Q: What is the target, and where does the binder sit?

A: It is a YbjN domain-containing protein from Myxococcota. An antibody Fv covers several strands, their neighbouring loops and the edge of a helix. All structures and binding effects here are computed predictions, not laboratory measurements.

Q: Here are the sequences, numbered sequentially along each chain rather than by an antibody scheme.

Target: MPRTAEDVETYLLQLDRRFENDAGTYLVSGGPDAPPIAIRIDPPIVAVRVSIGPVPGDDAHQTKLFRRLLEYNATDLMHASYGIEAGTVVLSAALELENLDMNELEAILSDIDLALARHVPVLHDLALS

Starting binder: VH: EVQLVESGGGLVQPGGSLRLSCAASGFTPWFIRENWVRQAPGKGLEWVSWILEPYELIYYADSVKGRFTISRDNAKNSLSLQMNSLRDEDTAVYYCARSPWFTIPSGSWVWGQGTTVTVSS VL: DIQMTQSPSSVSASVGDRVTITCRASQGISKNVAWYQQKPGKAPKFLIYAADFLQSGVPSRFSGSGSGTDFTLTISSLQPEDFATYYCLQYYKKPRTFGGGTKVEIK

Structure prediction before any mutation:
Amino acid sequence: MPRTAEDVETYLLQLDRRFENDAGTYLVSGGPDAPPIAIRIDPPIVAVRVSIGPVPGDDAHQTKLFRRLLEYNATDLMHASYGIEAGTVVLSAALELENLDMNELEAILSDIDLALARHVPVLHDLALS
Amino acid sequence: EVQLVESGGGLVQPGGSLRLSCAASGFTPWFIRENWVRQAPGKGLEWVSWILEPYELIYYADSVKGRFTISRDNAKNSLSLQMNSLRDEDTAVYYCARSPWFTIPSGSWVWGQGTTVTVSS
Amino acid sequence: DIQMTQSPSSVSASVGDRVTITCRASQGISKNVAWYQQKPGKAPKFLIYAADFLQSGVPSRFSGSGSGTDFTLTISSLQPEDFATYYCLQYYKKPRTFGGGTKVEIK
Repeated sequence: MPRTAEDVETYLLQLDRRFENDAGTYLVSGGPDAPPIAIRIDPPIVAVRVSIGPVPGDDAHQTKLFRRLLEYNATDLMHASYGIEAGTVVLSAALELENLDMNELEAILSDIDLALARHVPVLHDLALS
Repeated sequence: EVQLVESGGGLVQPGGSLRLSCAASGFTPWFIRENWVRQAPGKGLEWVSWILEPYELIYYADSVKGRFTISRDNAKNSLSLQMNSLRDEDTAVYYCARSPWFTIPSGSWVWGQGTTVTVSS
Repeated sequence: DIQMTQSPSSVSASVGDRVTITCRASQGISKNVAWYQQKPGKAPKFLIYAADFLQSGVPSRFSGSGSGTDFTLTISSLQPEDFATYYCLQYYKKPRTFGGGTKVEIK
């Protein structure tokens, strides 16, 4: 059976996640003081994206930051990865909409929740120190 | 603590323009939702516009689409609302507000004191 | 648009009374309801998010309940400072829409 945005919304409700729908983008709470998790249904995929912060302007901070992001990608993340989009550090994942089940969405959201709690303070300090 | 101060309200004739500003003192989080909310005399609140800039998401109420423009100046740490083609029904107190509401539970709503816009001939 | 029908429009009560305010949504909105208090000439004060989640610094006499379409704000023992107008707000879909308000007057 094909999955739709309504199925994804149903999964978010069943997972007891707090969210709002902004023109087809679901903004899901990542907890206290965490950035929102944006989920966009763009068939045939579900794109999950978190905007972490700006890339620093100087080489020294960039070097430390980028190395840490690569290390996190290799060691701490199961389903998502850090990247750079238009001067912004993002954390992202993609799911296939077809046959998507609640366990797959839950796994992605859990990975991101943990990453936001554990990584963001460290990344923020590296970008500024 | 964060304080929000609105300015730019006043008396204007129908069809006129005003630019509201909201200056923030203190910290500005990366992912803060910034809002313009208005309250007409004797009425409830109406969400006029909001912006979540890092996600490129902007909202306008249908009543103001095409006439109002929300923008943010990161260098000045200020939020603006450009209001064109003003009508009598735009008469209200306009509040700016910050809403990190995706971090529930949150006590972090911050409101300004409001600025009054009066549209009359 | 999702309509929020709030009742009653006003209530007169004595200090110590229990006050109940309801909102009904025109469609299912999960728990995406907030409640706020506003006094004349003052900025709004948000009390409850997610139907039943009390915001930090709000007295425990305030509580919320509901899911789907029917939601309730309860003040368990009315205090003199609770004289205000109370509104519900849905944030499930755009546009965010408000109930018509309930004016609570202290006798």

Heavy Ser106 to Val, in CDR-H3: keep or toss?

A: Toss; predicted binding worsens. The serine has no steady target contact, and the valine variant cannot be placed reliably, so the contacts leave this loss unexplained.

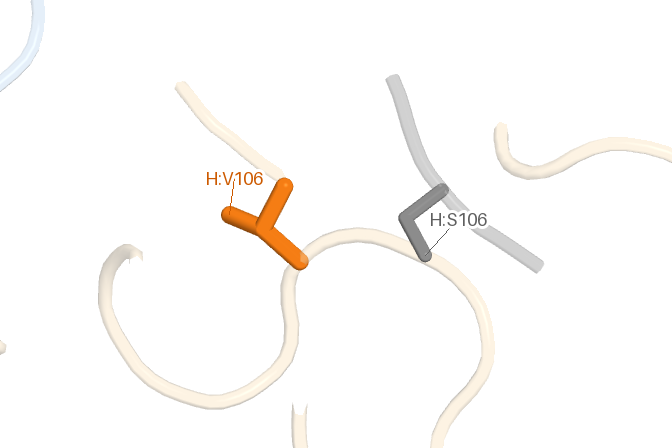
Heavy Ser106 to Val on the earlier design's pose, old side chain gray and new orange, with no target residue (otherwise blue) close enough to draw. The close-ups each come from a single predicted structure, whose polar contacts are dashed; the text counts only contacts that most of the models share.

Q: Does heavy Ile104 to Gly make a better, worse or equivalent binder?

A: A better one, as modelled, and it becomes the baseline. This CDR-H3 isoleucine rests against target Arg18. Glycine makes no steady contact, but heavy Ser106 gains a hydrogen bond to target Asp33. Glycine's flexibility may let the loop settle more favorably.

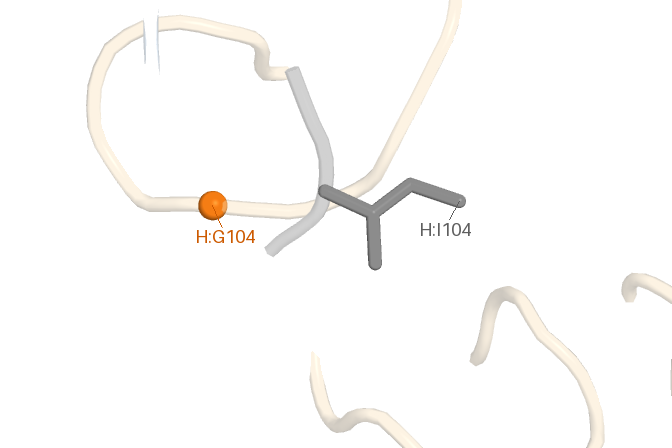
Heavy Ile104 to Gly, with the old binder laid onto the new pose and no target residue near enough to draw.

Q: What is the net effect of heavy Tyr55 to Ile?

A: A large predicted loss in binding. This CDR-H2 tyrosine hydrogen-bonds to the backbone of target Pro36 and Ser51 and nestles against them, Ala38 and Val50. The variant has no dependable pose, plausibly because isoleucine lacks both the ring and the hydroxyl.

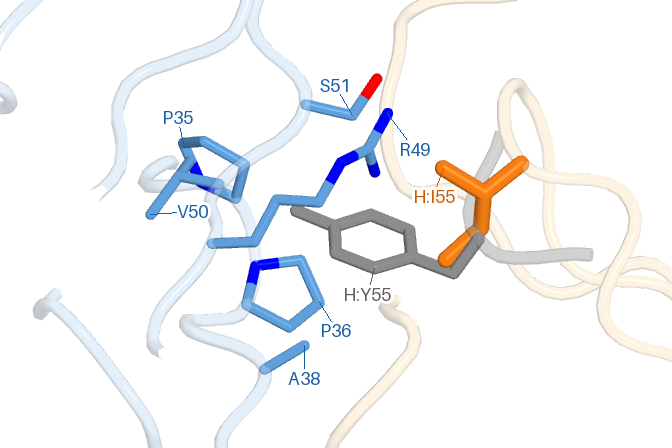
Heavy Tyr55 to Ile on the earlier pose, beside target Pro36, Ala38, Val50 and Ser51.

Q: Could heavy Phe102 to Arg give a tighter hold?

A: No, a much looser hold is expected. The CDR-H3 ring lies against target Ser29, and with arginine the binder's placement becomes uncertain. A positive charge may be unwelcome in the vicinity of target Arg18.

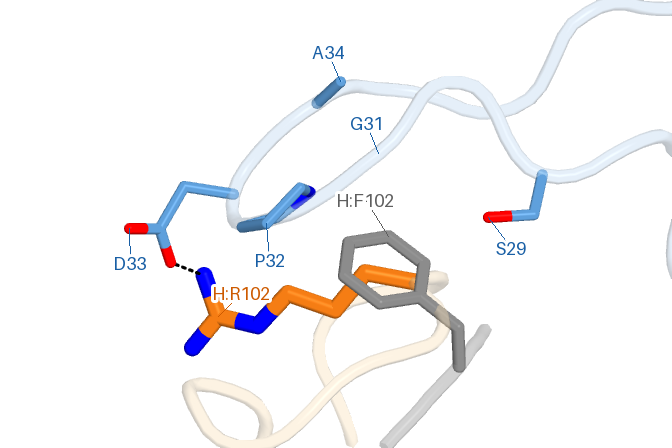
Heavy Phe102 to Arg, with target Ser29, Pro32 and Asp33.

Q: Is light Tyr91 to Lys likely to reinforce the interaction?

A: No, it is predicted to undermine it severely. This CDR-L3 tyrosine leans on target Glu20. Lysine could in principle pair with that acid, yet no convincing complex emerges, suggesting that the ring's shape matters more than an extra charge.

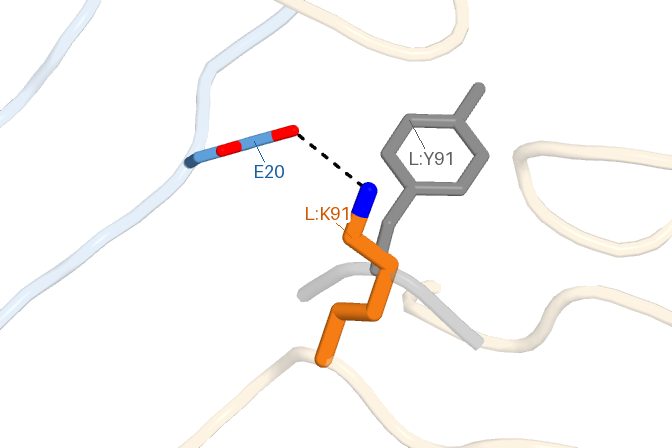
Light Tyr91 to Lys, next to target Glu20.

Q: Light Asn32 to Ser: keep or toss?

A: Toss; computed binding weakens. In CDR-L1, the asparagine hydrogen-bonds to the backbone of target Phe19. Serine may be too short to reach, though the variant's pose is too uncertain to tell.

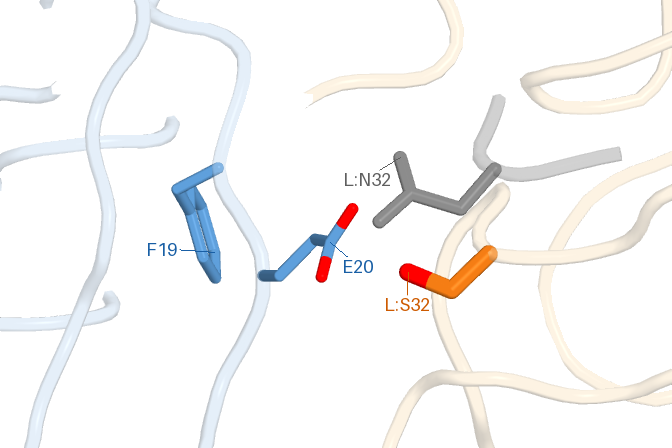
Light Asn32 to Ser, with target Phe19 and Glu20.

Q: How does heavy Tyr55 to His compare with the baseline: better, worse or equivalent?

A: Far worse, by prediction, with no trustworthy pose. Histidine is aromatic and polar, but probably too short to reproduce tyrosine's bonds to the backbone of target Pro36 and Ser51. Alongside isoleucine, it suggests that this position needs tyrosine's full reach.

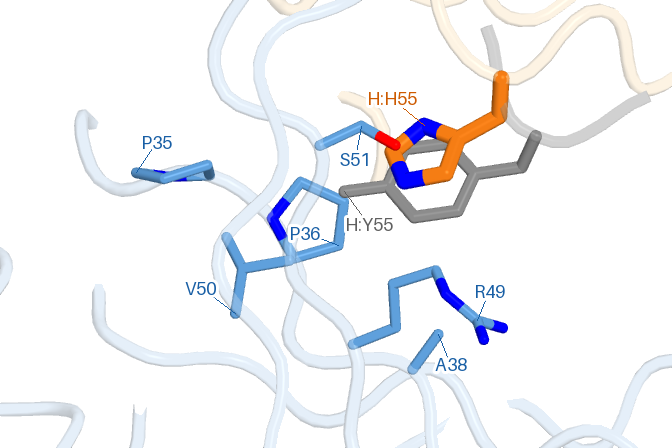
Heavy Tyr55 to His on the earlier pose, beside target Pro36, Ala38, Val50 and Ser51.

Q: What does heavy Trp30 to Met do to binding overall?

A: It brings a large modelled loss. The CDR-H1 tryptophan covers target Ile52, Gly53 and Pro54, whereas the variant finds no clear placement. A flexible methionine is presumably a poor substitute for a broad, flat ring over this stretch.

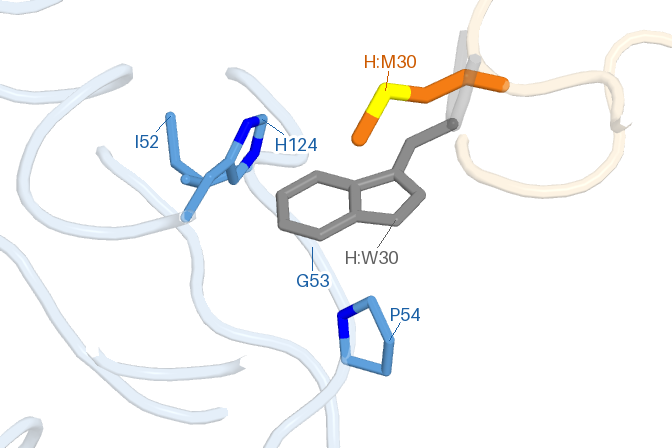
Heavy Trp30 to Met, with target Ile52, Gly53, Pro54 and His124.

Q: Might heavy Leu52 to Asn tighten the hold?

A: No, the predicted hold is far looser, and the pose is unresolved. This CDR-H2 leucine only grazes target Leu27 and Pro36, which hardly explains so large a loss. It may support its own loop in a way polar asparagine cannot.

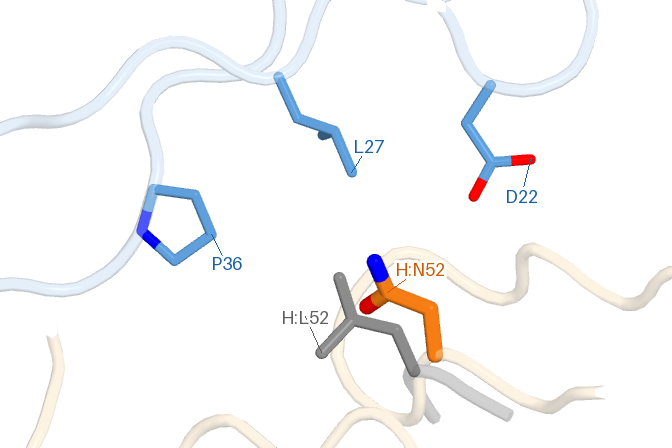
Heavy Leu52 to Asn, with target Asp22, Leu27 and Pro36.

Q: Should light Lys94 to Thr reinforce the interaction?

A: Yes, the prediction is strong reinforcement, and this step sets the new baseline. The CDR-L3 lysine touches target Asp22 and Ala23 and forms a salt bridge with Asp22. Threonine instead makes a backbone-to-backbone hydrogen bond with target Asn21 and bonds to the backbone of Ala23.

Nearby, light Tyr92 gains packing against target Glu9 and light Lys93 against target Asn21, while heavy Phe31 loses touch with target Asp33. The shorter side chain seems to let the loop fit more closely along the target strand, outweighing the lost salt bridge.

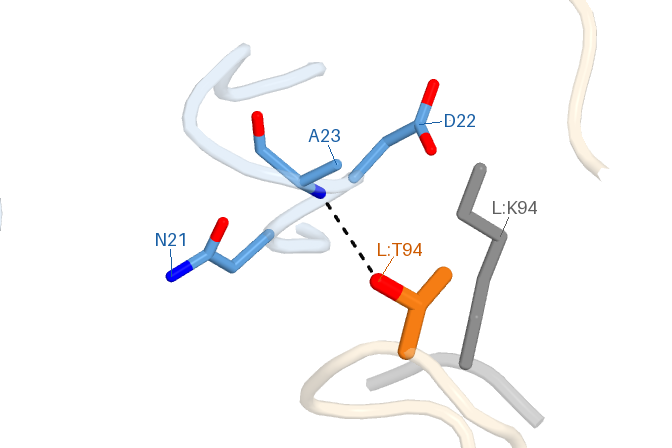
Light Lys94 to Thr, with target Asn21, Asp22 and Ala23.

Q: Keep or toss heavy Arg33 to Lys?

A: Toss; binding is expected to worsen. The CDR-H1 arginine forms a salt bridge with target Glu20. Lysine reaches both Glu20 and Asp22, but light Thr94 loses its bond to the backbone of target Ala23. The added charge pair may come at the expense of that fit.

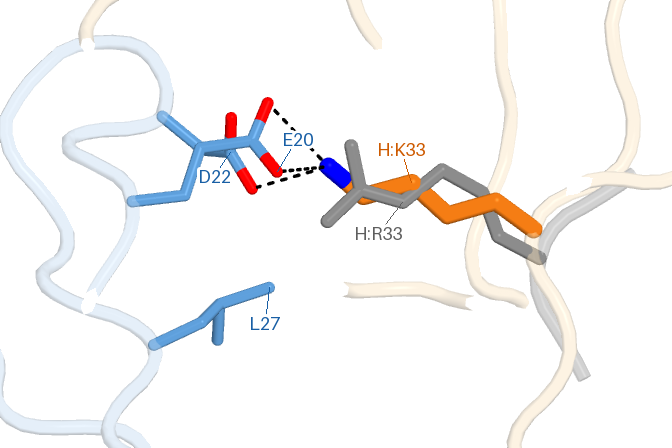
Heavy Arg33 to Lys, with target Glu20, Asp22 and Leu27.

Q: Is the binder better, worse or equivalent with heavy Thr103 to Tyr?

A: Equivalent in the predictions, so the baseline stands. The CDR-H3 threonine has no lasting target contact, while tyrosine lies against target Arg18 and Ser29. The extra contact brings no evident benefit.

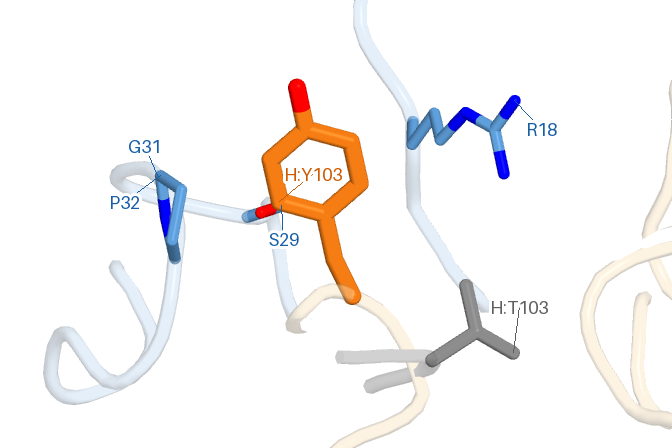
Heavy Thr103 to Tyr, with target Arg18, Ser29, Gly31 and Pro32.

Q: What is the net result of heavy Ser106 to His?

A: No net effect on computed binding, and serine stays. Its hydrogen bond to target Asp33 gives way to histidine's glancing contact with target Pro32. That bond therefore looks dispensable in this baseline.

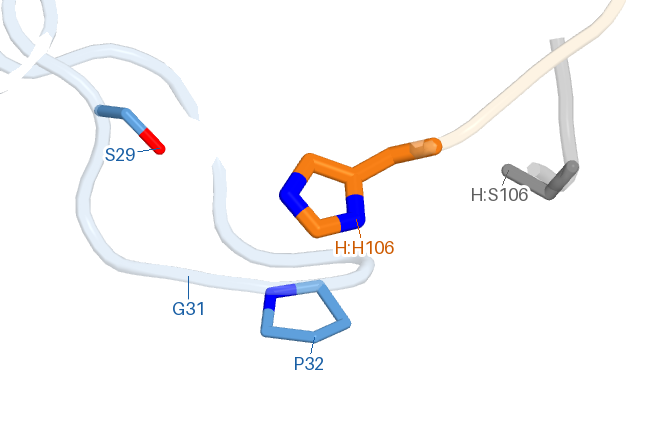
Heavy Ser106 to His, with the old binder laid onto the new pose, near target Ser29, Gly31 and Pro32.

Q: Could heavy Phe102 to Asp strengthen the hold?

A: No, the modelled hold stays similar, and the replacement is not carried forward. The ring's packing against target Arg18 and Ser29 is exchanged for a hydrogen bond to Ser29. Arginine's earlier loss may thus reflect its charge or length more than the missing ring, although the baseline was different then.

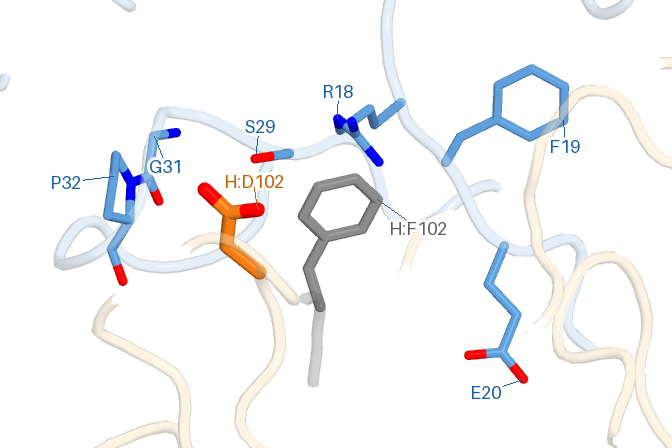
Heavy Phe102 to Asp, with target Arg18, Glu20 and Ser29.

Q: Is the interaction likely to be reinforced by light Lys31 to Asn?

A: No, it is predicted to stay much as it is, leaving the baseline unchanged. The CDR-L1 lysine sits near target Arg18, which is also positive. Asparagine removes that like-charge pairing and touches the arginine, so any repulsion was probably mild.

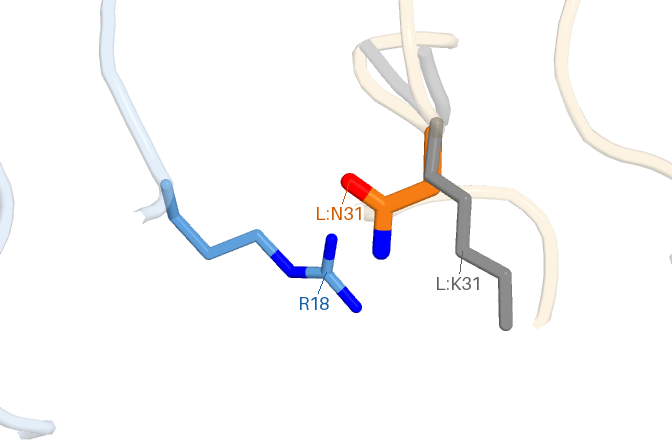
Light Lys31 to Asn, beside target Arg18.

Q: Which design comes out best overall?

A: The one carrying heavy Ile104 to Gly and light Lys94 to Thr, with predicted binding far better than at the start.

Final binder: VH: EVQLVESGGGLVQPGGSLRLSCAASGFTPWFIRENWVRQAPGKGLEWVSWILEPYELIYYADSVKGRFTISRDNAKNSLSLQMNSLRDEDTAVYYCARSPWFTGPSGSWVWGQGTTVTVSS VL: DIQMTQSPSSVSASVGDRVTITCRASQGISKNVAWYQQKPGKAPKFLIYAADFLQSGVPSRFSGSGSGTDFTLTISSLQPEDFATYYCLQYYKTPRTFGGGTKVEIK

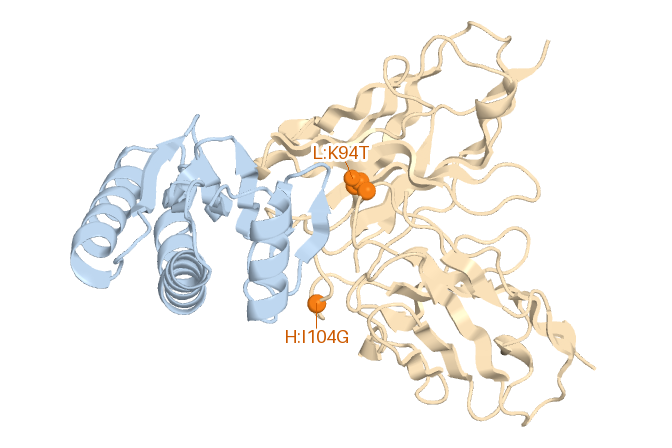
The whole final complex, target pale blue and binder pale orange, with side chains that differ from the start as orange spheres.

Q: What does this target want from a binder?

A: The predictions favor large aromatics at three places: heavy Tyr55 reaching the backbone of target Pro36 and Ser51, heavy Trp30 over target Ile52 through Pro54, and light Tyr91 against target Glu20. They also favor hydrogen bonds to the target backbone from Phe19 to Ala23, supplied by light Asn32, Tyr92 and a compact Thr94. Heavy Arg33 and light Arg96 pair with target Glu20, while the heavy chain does better with hydrophobic Leu52 and flexible Gly104.

They disfavor smaller or nonaromatic substitutes for those three rings, shortening light Asn32, and, in the heavy chain, lysine at 33, asparagine at 52, arginine at 102 or valine at 106. New contacts around target Arg18 and Ser29 make little predicted difference, and an extra salt bridge appears not to be worth a lost backbone hydrogen bond.